Side-chain choices in a minibinder against a ribonuclease P protein

How can a small protein grip a surface where greasy side chains lie among flexible, positively charged ones? Nonpolar groups benefit from burial, while charges are costly to take out of water without a partner. That is the problem posed by this site on the ribonuclease P protein component of Desulfofervidus auxilii.

Target sequence: MKLFGFSKKEHIRKRKDFLAVIASGQKLQTEHFIIYMKVNSQPFSRLGITVSRQVGKAVQRNRVKRLLREFFRLHKKDFYRGLDLVIIAKKGAADLTYQQVSGELSKVLRCKD

Starting binder, 93 residues: QIEELKFKSNKEAFEFAKDVFLKLKKKYSREEFVSLMLKVFEEILGDDDGPDGDFSDALDFFVFILGGEEAEDSILLKHLNKLASYGEVILNQ

This is the structural model for those sequences.
Amino acid sequence: MKLFGFSKKEHIRKRKDFLAVIASGQKLQTEHFIIYMKVNSQPFSRLGITVSRQVGKAVQRNRVKRLLREFFRLHKKDFYRGLDLVIIAKKGAADLTYQQVSGELSKVLRCKD
Amino acid sequence: QIEELKFKSNKEAFEFAKDVFLKLKKKYSREEFVSLMLKVFEEILGDDDGPDGDFSDALDFFVFILGGEEAEDSILLKHLNKLASYGEVILNQ
């Protein structure tokens, strides 16, 4: 069994699903991220990521996406409910290490760092 | 098919779109407004835009309109004229 996999069903990709979480989810904010989260009815959590052009070039934006996916892979079992998470990366996010990303998100999501 | 409004600057287009969509937010319920925003985004961005770039910029505008002061200025959204134009048509129907 792979406890840290990240399959297609765990991705939020459709605009409708993004907007649903943003419209009805709880908003949380850190220095480098805006997070919307909503309890879902699935036995698993889902992640949607959007990274604005203000974060940087494609390489920098892809790095941010990789860091956020890694965080989700490693922490999704620590959520006590299935959560839909939408994370919007803000300016400066591409300069963070994984440990900094994990520290910021764990604090507001109240999960183990 | 709509006649696209023309603005002298992206800032002017942004301010016009902001005013229009704030009025629309007051006119419609939250659920109706989200559905309306989704239709506008689909019309402006097409079917496949990916999770960053134009969709992310449009999403920042949407977050700002829904009452978030944290949203960055979306003045660089390249579809501002279409956003303003579709919003204006909906507002005046």
């Amino acid at each position: 069994m792979k406890l840290f996999g990240f399959s297609k069903k765990e991705h939020i990709r459709k605009r409708k699903d993004f907007l649903a979480v943003i419209a009805s989810g709880q908003k949380l904010q850190t220095e480098h991220f805006i997070i919307y989260m909503k309890v879902n009815s699935q036995p698993f959590s889902r992640l949607g990521i959007t990274v604005s052009r203000q974060v940087g070039k494609a390489v920098q934006r892809n790095r941010v996406k990789r860091l956020l996916r890694e965080f989700f892979r490693l922490h999704k079992k620590d959520f006590y409910r299935g959560l839909d998470l939408v994370i919007i990366a803000k300016k400066g996010a591409a300069d963070l290490t994984y440990q900094q990303v994990s520290g910021e998100l764990s604090k507001v999501l109240r999960c183990k760092d | 098919q709509i006649e696209e409004l023309k603005f002298k600057s992206n800032k002017e287009a942004f301010e016009f779109a902001k005013d229009v969509f704030l009025k629309l937010k007051k006119k419609y319920s939250r659920e109706e407004f989200v559905s309306l925003m989704l239709k506008v985004f689909e019309e402006i961005l097409g079917d496949d835009d990916g999770p960053d770039g134009d969709f992310s910029d449009a999403l920042d505008f949407f977050v700002f309109i829904l009452g978030g002061e944290e949203a960055e200025d979306s003045i660089l959204l390249k579809h501002l004229n279409k956003l303003a134009s579709y919003g204006e048509v909906i507002l005046n129907q």

At the start, the binder's second helix lies against target Arg15, Lys16, Leu19 and Ala23. A loop leads into its third helix, which meets target Phe18, Ile22, Thr50 and Arg53, among others. All structures and effects on binding described here are computed predictions, with no laboratory measurement behind them. Each step alters the running best, initially the starting binder, and is compared with it.

Step 1. What does G67E, in the binder's third helix, do?

Result: The mutation is predicted to strengthen binding. Binder Gly67 has no steady partner, whereas glutamate rests against target Lys27. An acidic side chain plausibly suits this basic neighbor, although no salt bridge appears. Elsewhere, the backbone of binder Asp47 gains a hydrogen bond to target Arg15. G67E is carried forward.

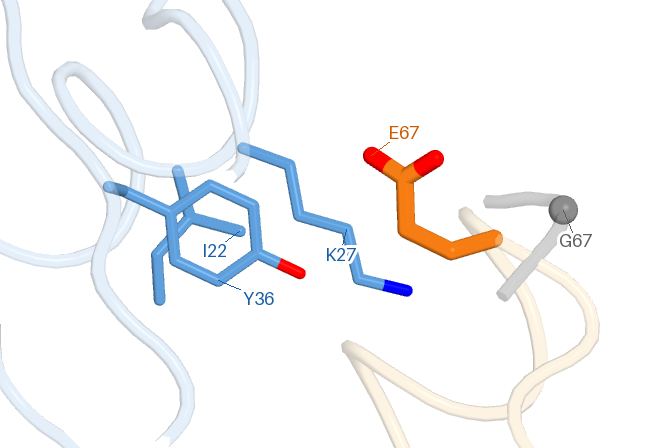
G67E near target Ile22, Lys27 and Tyr36, with the old residue gray, the new one orange and target residues blue. Each close-up shows one of several predicted models, with close polar atoms joined by dashes; a bond that most other predictions lack is treated as absent in the text.

Step 2. How does D52Q, in the loop before the third helix, fare?

Result: Predicted binding is essentially unchanged. Binder Asp52 forms a salt bridge with target Lys65, and neutral glutamine finds no lasting contact. The bridge seems dispensable, perhaps because pairing the charges only just repays the cost of taking them from water. The running best stays.

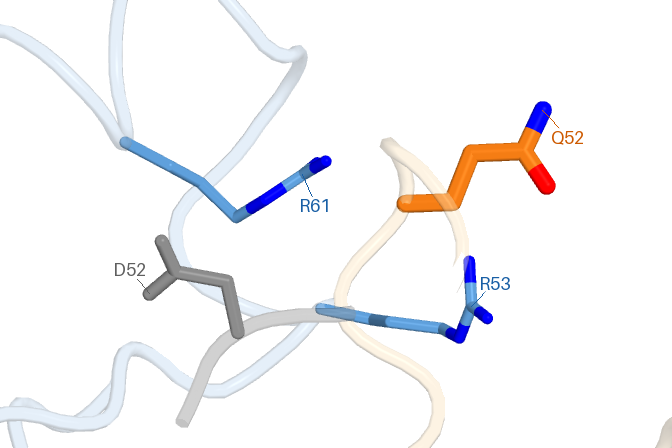
D52Q near target Arg53 and Arg61, with the old binder laid onto the new pose.

Step 3. What follows from G53D, at the start of the third helix?

Result: This is predicted to strengthen binding greatly. Binder Gly53 makes no steady contact, but aspartate lies against target Arg53 and forms a salt bridge with target Arg61. Placing a carboxylate near both arginines probably explains the gain, which comes even as binder Asp52 loses its bridge to target Lys65. The running best now carries G53D/G67E.

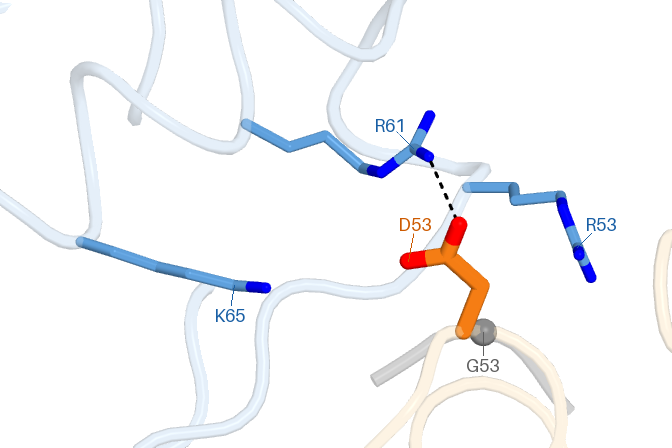
G53D with target Arg53, Arg61 and Lys65.

Step 4. What is the effect of L59S, midway along the third helix?

Result: Binding is predicted to weaken sharply. Binder Leu59 nestles against target Ile22, Thr50 and Ile88, while serine only grazes the threonine. A small polar group likely leaves this largely nonpolar patch unfilled, and new polar contacts elsewhere do not compensate. Leucine stays.

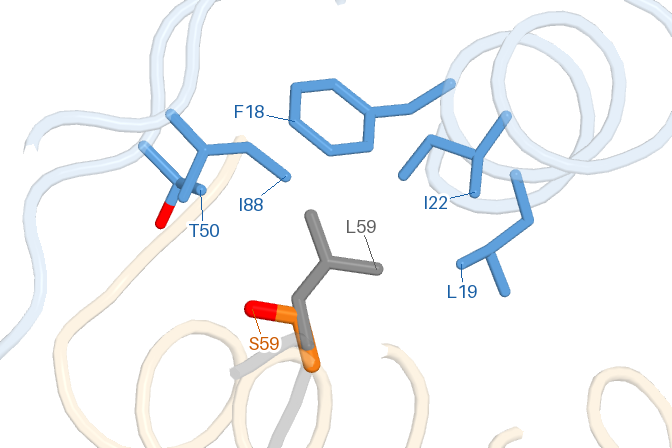
L59S with target Phe18, Leu19, Ile22, Thr50 and Ile88.

Step 5. What happens with L38G, in the second helix?

Result: Little changes in predicted binding. Binder Leu38 touches target Arg15, Lys16 and Leu19, and glycine keeps only a faint contact with the last. Lying partly against flexible, charged side chains, this leucine may contribute less than its contacts suggest. The mutation is not kept.

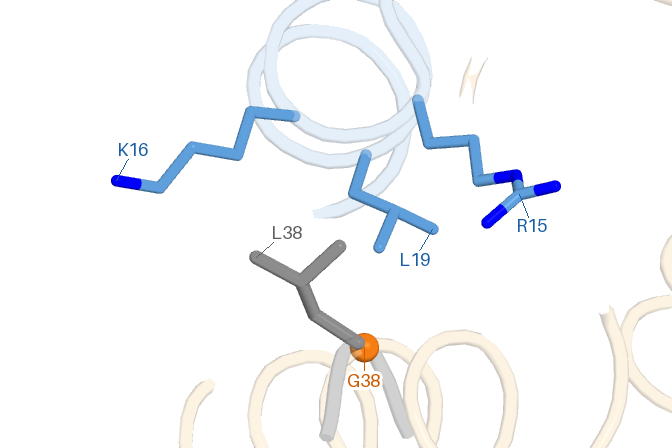
L38G beside target Arg15, Lys16 and Leu19.

Step 6. How does the third helix respond to D53F/D57E?

Result: The pair is predicted to weaken binding severely. Phenylalanine loses the hold that binder Asp53 has on target Arg53 and Arg61. Binder Glu57 retains the salt bridge to target Arg53 but lacks the aspartate's hydrogen bond to that residue's backbone, and binder Asp54 loses its bridge to the same arginine. Disruption of this acidic cluster is the likely cause, though the two mutations cannot be judged separately. Both are dropped.

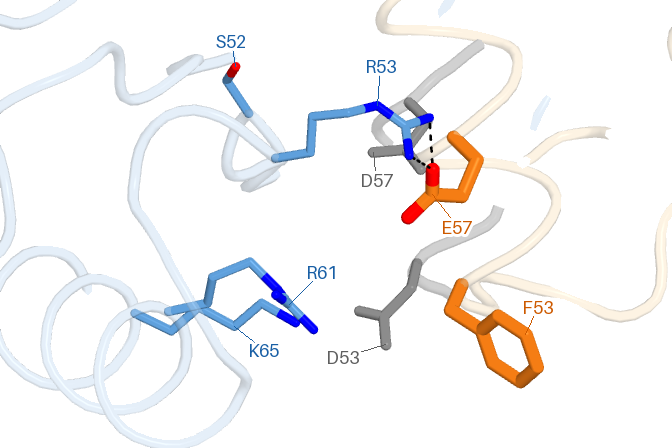
D53F/D57E with target Ser52, Arg53, Arg61 and Lys65.

Step 7. What comes of E72W, in the loop after the third helix?

Result: Modelled binding holds level. Binder Glu72 pairs with target Lys91, whereas tryptophan settles on nothing in the target. As in step 2, a salt bridge from a loop appears to be worth little. The running best is unchanged.

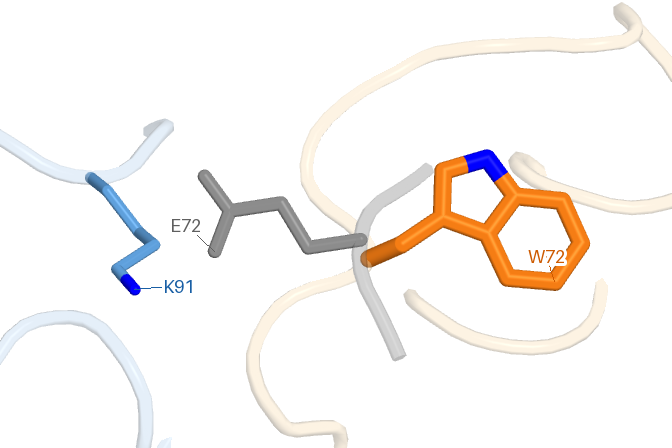
E72W and target Lys91.

Step 8. What does R30I do in the second helix?

Result: It is predicted to weaken binding greatly. Binder Arg30 donates hydrogen bonds to the backbone of target Ile22 and Ala23. Isoleucine touches that alanine, but its side chain cannot form such bonds. Binder Val34 and Leu59 also lose some packing, suggesting that the arginine helps seat the wider interface. Arginine is retained.

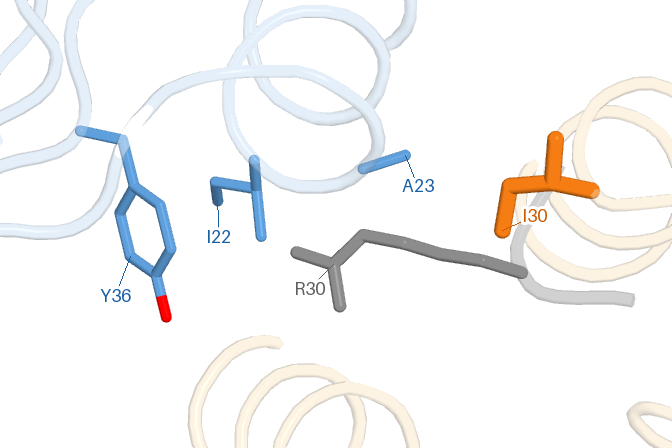
R30I with target Ile22, Ala23 and Tyr36.

Step 9. How does F62Y, in the third helix, compare?

Result: Tyrosine is predicted to weaken binding. Both rings lie against target Leu19 and Ile22, so the contacts do not explain the difference. One possibility is that the added hydroxyl is poorly accommodated beside these nonpolar residues. The mutation is set aside.

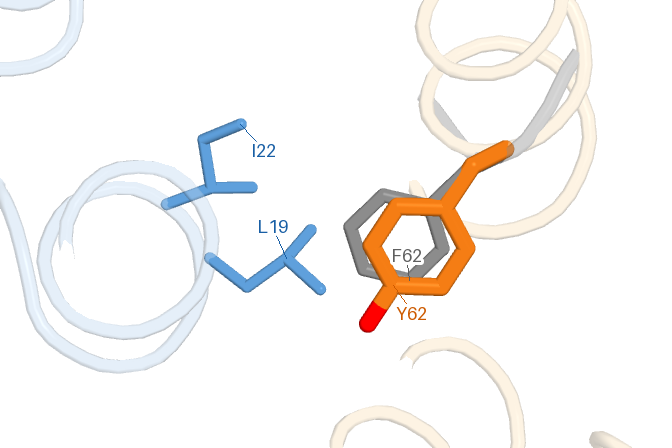
F62Y beside target Leu19 and Ile22.

Step 10. What about D60R/F62L, in the same helix?

Result: Together they are predicted to strengthen binding. Binder Asp60 hydrogen-bonds to target Ser52 and Gln54, while arginine simply rests against the serine. Binder Leu62 keeps the phenylalanine's contact with target Leu19 but gives up target Ile22. Meanwhile, binder Phe55 reaches target Leu19, and binder Val63 reaches target Ile34. The helix may sit more snugly, but neither mutation can be credited alone. The running best becomes G53D/D60R/F62L/G67E.

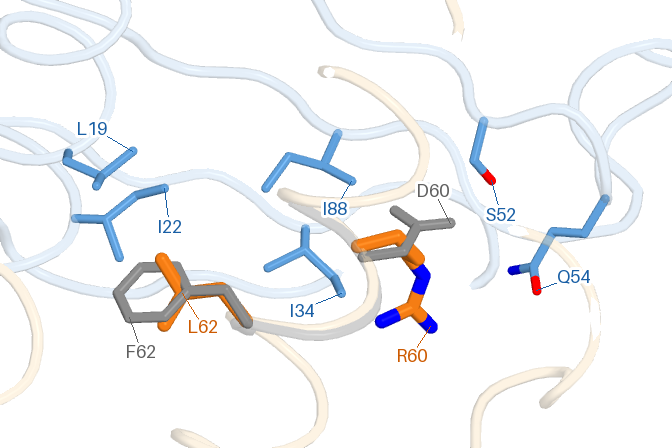
D60R/F62L with target Leu19, Ile22, Ile34, Ser52, Gln54 and Ile88.

Step 11. What follows from S56L, also in the third helix?

Result: A large weakening of binding is predicted. Serine and leucine both touch target Thr50, yet other contacts disappear: binder Leu38 and Asp47 let go of target Arg15, and binder Phe41 leaves target Leu19. The larger side chain may act as a wedge where the proteins approach closely. Serine stays.

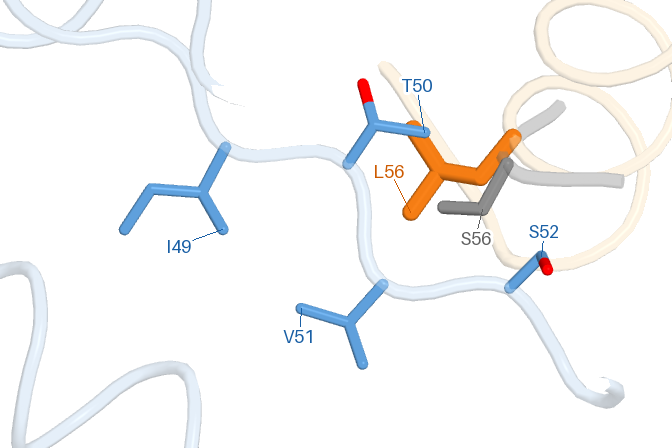
S56L with target Ile49, Thr50, Val51 and Ser52.

Step 12. What does L38G do in the present running best?

Result: Predicted binding again stays about the same. The leucine's contacts with target Arg15, Lys16 and Leu19 shrink to a light brush with the last. Nearby contacts shift, with binder Gly50 and Asp52 engaging target Arg15 as binder Asp47 releases it, which may offset any loss. The mutation is not adopted.

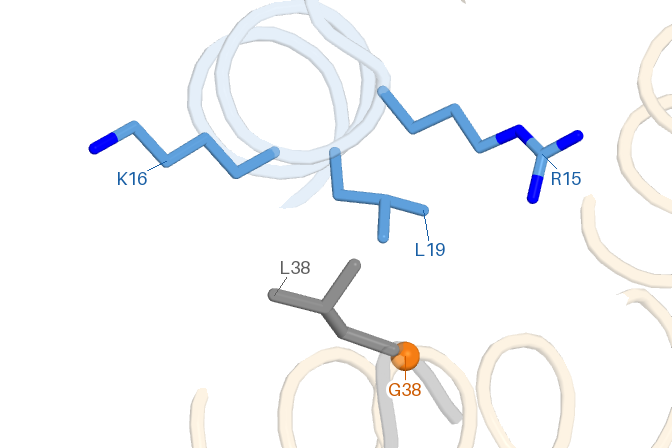
L38G with target Arg15, Lys16 and Leu19.

Step 13. How does F55K, early in the third helix, fare?

Result: Lysine is predicted to weaken binding drastically. Binder Phe55 sits among target Arg15, Phe18, Leu19 and Thr50. The mutant cannot be placed reliably on the target, so its contacts are unknown. Removing a central ring while bringing a positive charge near an arginine is plausibly a double penalty. Phenylalanine remains.

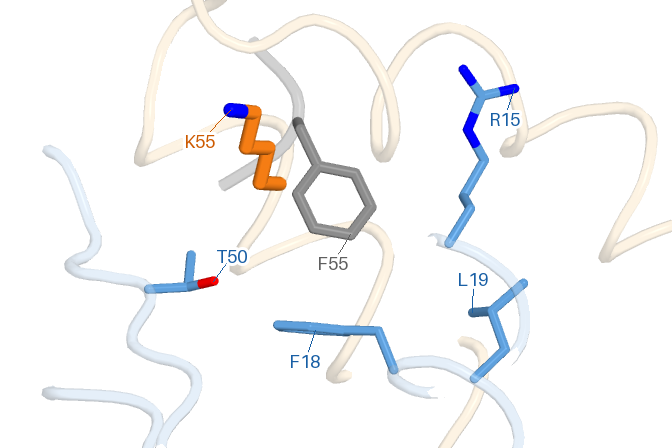
F55K with target Arg15, Phe18, Leu19 and Thr50.

Step 14. What is the effect of F41W, in the second helix?

Result: This mutation is predicted to weaken binding greatly. Binder Phe41 leans on target Leu19, and with tryptophan no trustworthy arrangement of the complex emerges. The larger ring may not fit at the interface or within the binder itself, but there are no dependable contacts to settle the matter. The running best stands.

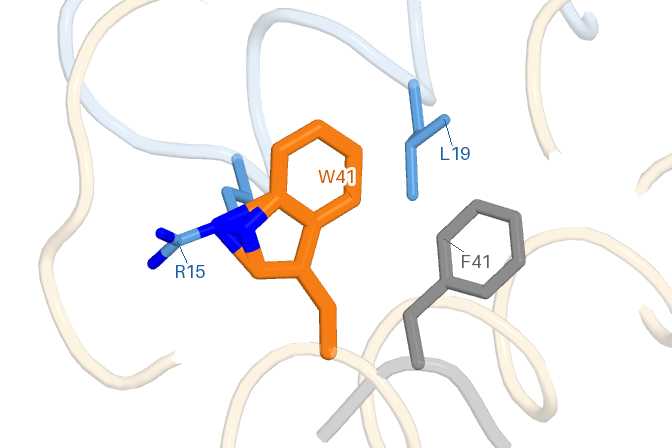
F41W near target Arg15 and Leu19.

Step 15. What happens with G50A, in the loop between the second and third helices?

Result: No clear change in binding is predicted. Binder Gly50 skims target Arg13, whereas the alanine's backbone hydrogen-bonds to target Arg15. Neighboring binder aspartates trade contacts with that same residue, suggesting that the loop has several comparable ways to hold it. Glycine is kept.

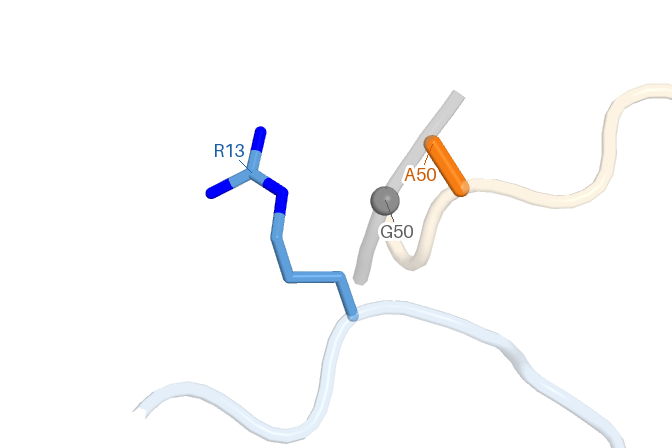
G50A and target Arg13.

Step 16. How does R30I fare in the present running best?

Result: It is predicted to weaken binding, though less steeply than in step 8. The hydrogen bonds from binder Arg30 to the backbone of target Ile22 and Ala23 vanish, and isoleucine now touches target Ser24. Binder Phe41, Phe55 and Leu62 all lose contact with target Leu19, again consistent with an anchoring role for the arginine, which stays.

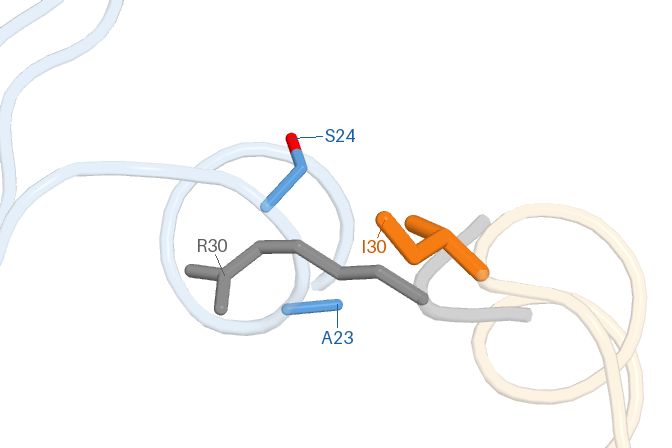
R30I near target Ala23 and Ser24, with the old binder laid onto the new pose.

Step 17. What comes of V63Y/I75E, in the third helix and the loop beyond?

Result: The pair leaves predicted binding much as it is. Binder Tyr63 keeps the valine's contact with target Ile34, adds target Tyr36 and hydrogen-bonds to target Gln29. Binder Glu75 loses the isoleucine's contact with target Gln54, which instead bonds to binder Glu72. The effects may cancel, or both may be small. Neither mutation is carried forward.

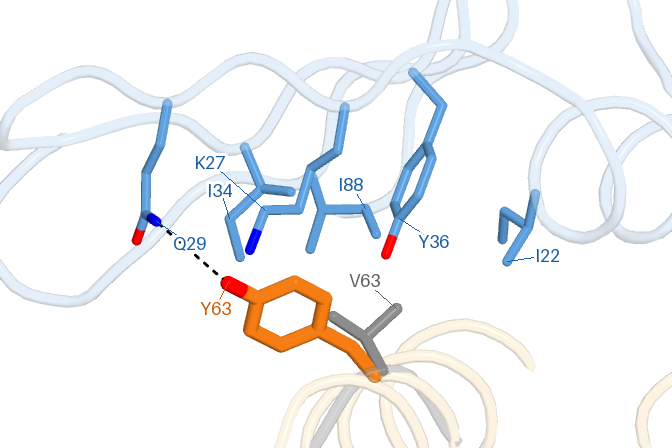
V63Y with target Ile22, Lys27, Gln29, Ile34, Tyr36 and Ile88.

Step 18. What does L38Q do in the second helix?

Result: Binding is predicted to be about equal. Glutamine preserves the leucine's contacts with target Lys16 and Leu19 but not with target Arg15, which binder Gly50 and Asp52 take up. Since glycine is also tolerated, this position seems to ask little of its side chain. The running best stays.

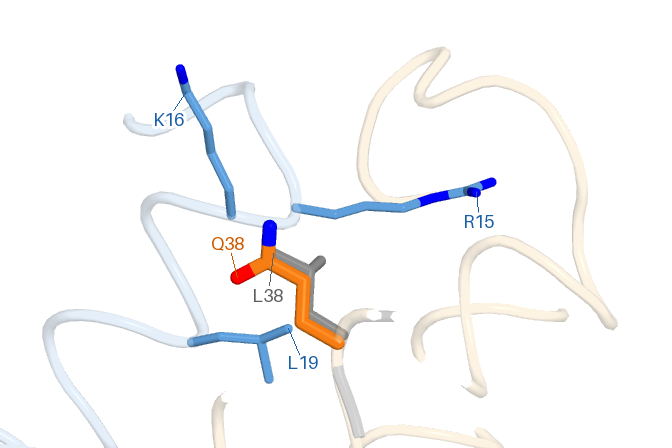
L38Q with target Arg15, Lys16 and Leu19.

The best design overall is the one from step 10, carrying G53D/D60R/F62L/G67E. It is predicted to bind far more strongly than the starting binder, and its interface is modelled with confidence.

Final sequence: QIEELKFKSNKEAFEFAKDVFLKLKKKYSREEFVSLMLKVFEEILGDDDGPDDDFSDALRFLVFILEGEEAEDSILLKHLNKLASYGEVILNQ

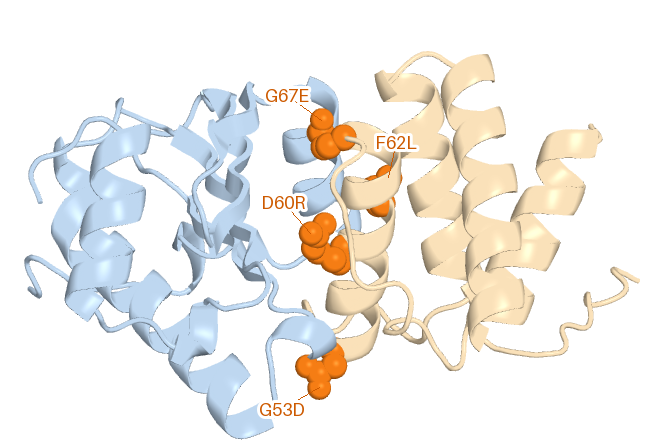
The whole final complex, with the target pale blue, the binder pale orange and the side chains of G53D/D60R/F62L/G67E as orange spheres.

What, then, does this target want from a binder? The predictions favor a closely fitted nonpolar center, with binder Phe41, Phe55 and Leu59 covering target Phe18, Leu19, Ile22, Thr50 and Ile88. Binder position 56 does better with a small serine than with leucine. At binder position 62, phenylalanine is preferred to tyrosine, and leucine does well alongside binder Arg60.

Around that center, the predictions favor specific polar partners. Binder Asp53, clustered with Asp54 and Asp57, faces target Arg53 and Arg61, and binder Glu67 lies beside target Lys27. Although the target is basic, binder Arg30 is favored too, apparently for its hydrogen bonds to the target backbone. Binder positions 38, 50, 52 and 72 tolerate the substitutions tried, so a visible contact is not always an important one. The changes to avoid, by these predictions, are extra bulk at binder positions 41 and 56, polar replacements at 55 and 59, loss of the hydrogen-bond donor at 30, and disruption of the acidic cluster at the start of the third helix.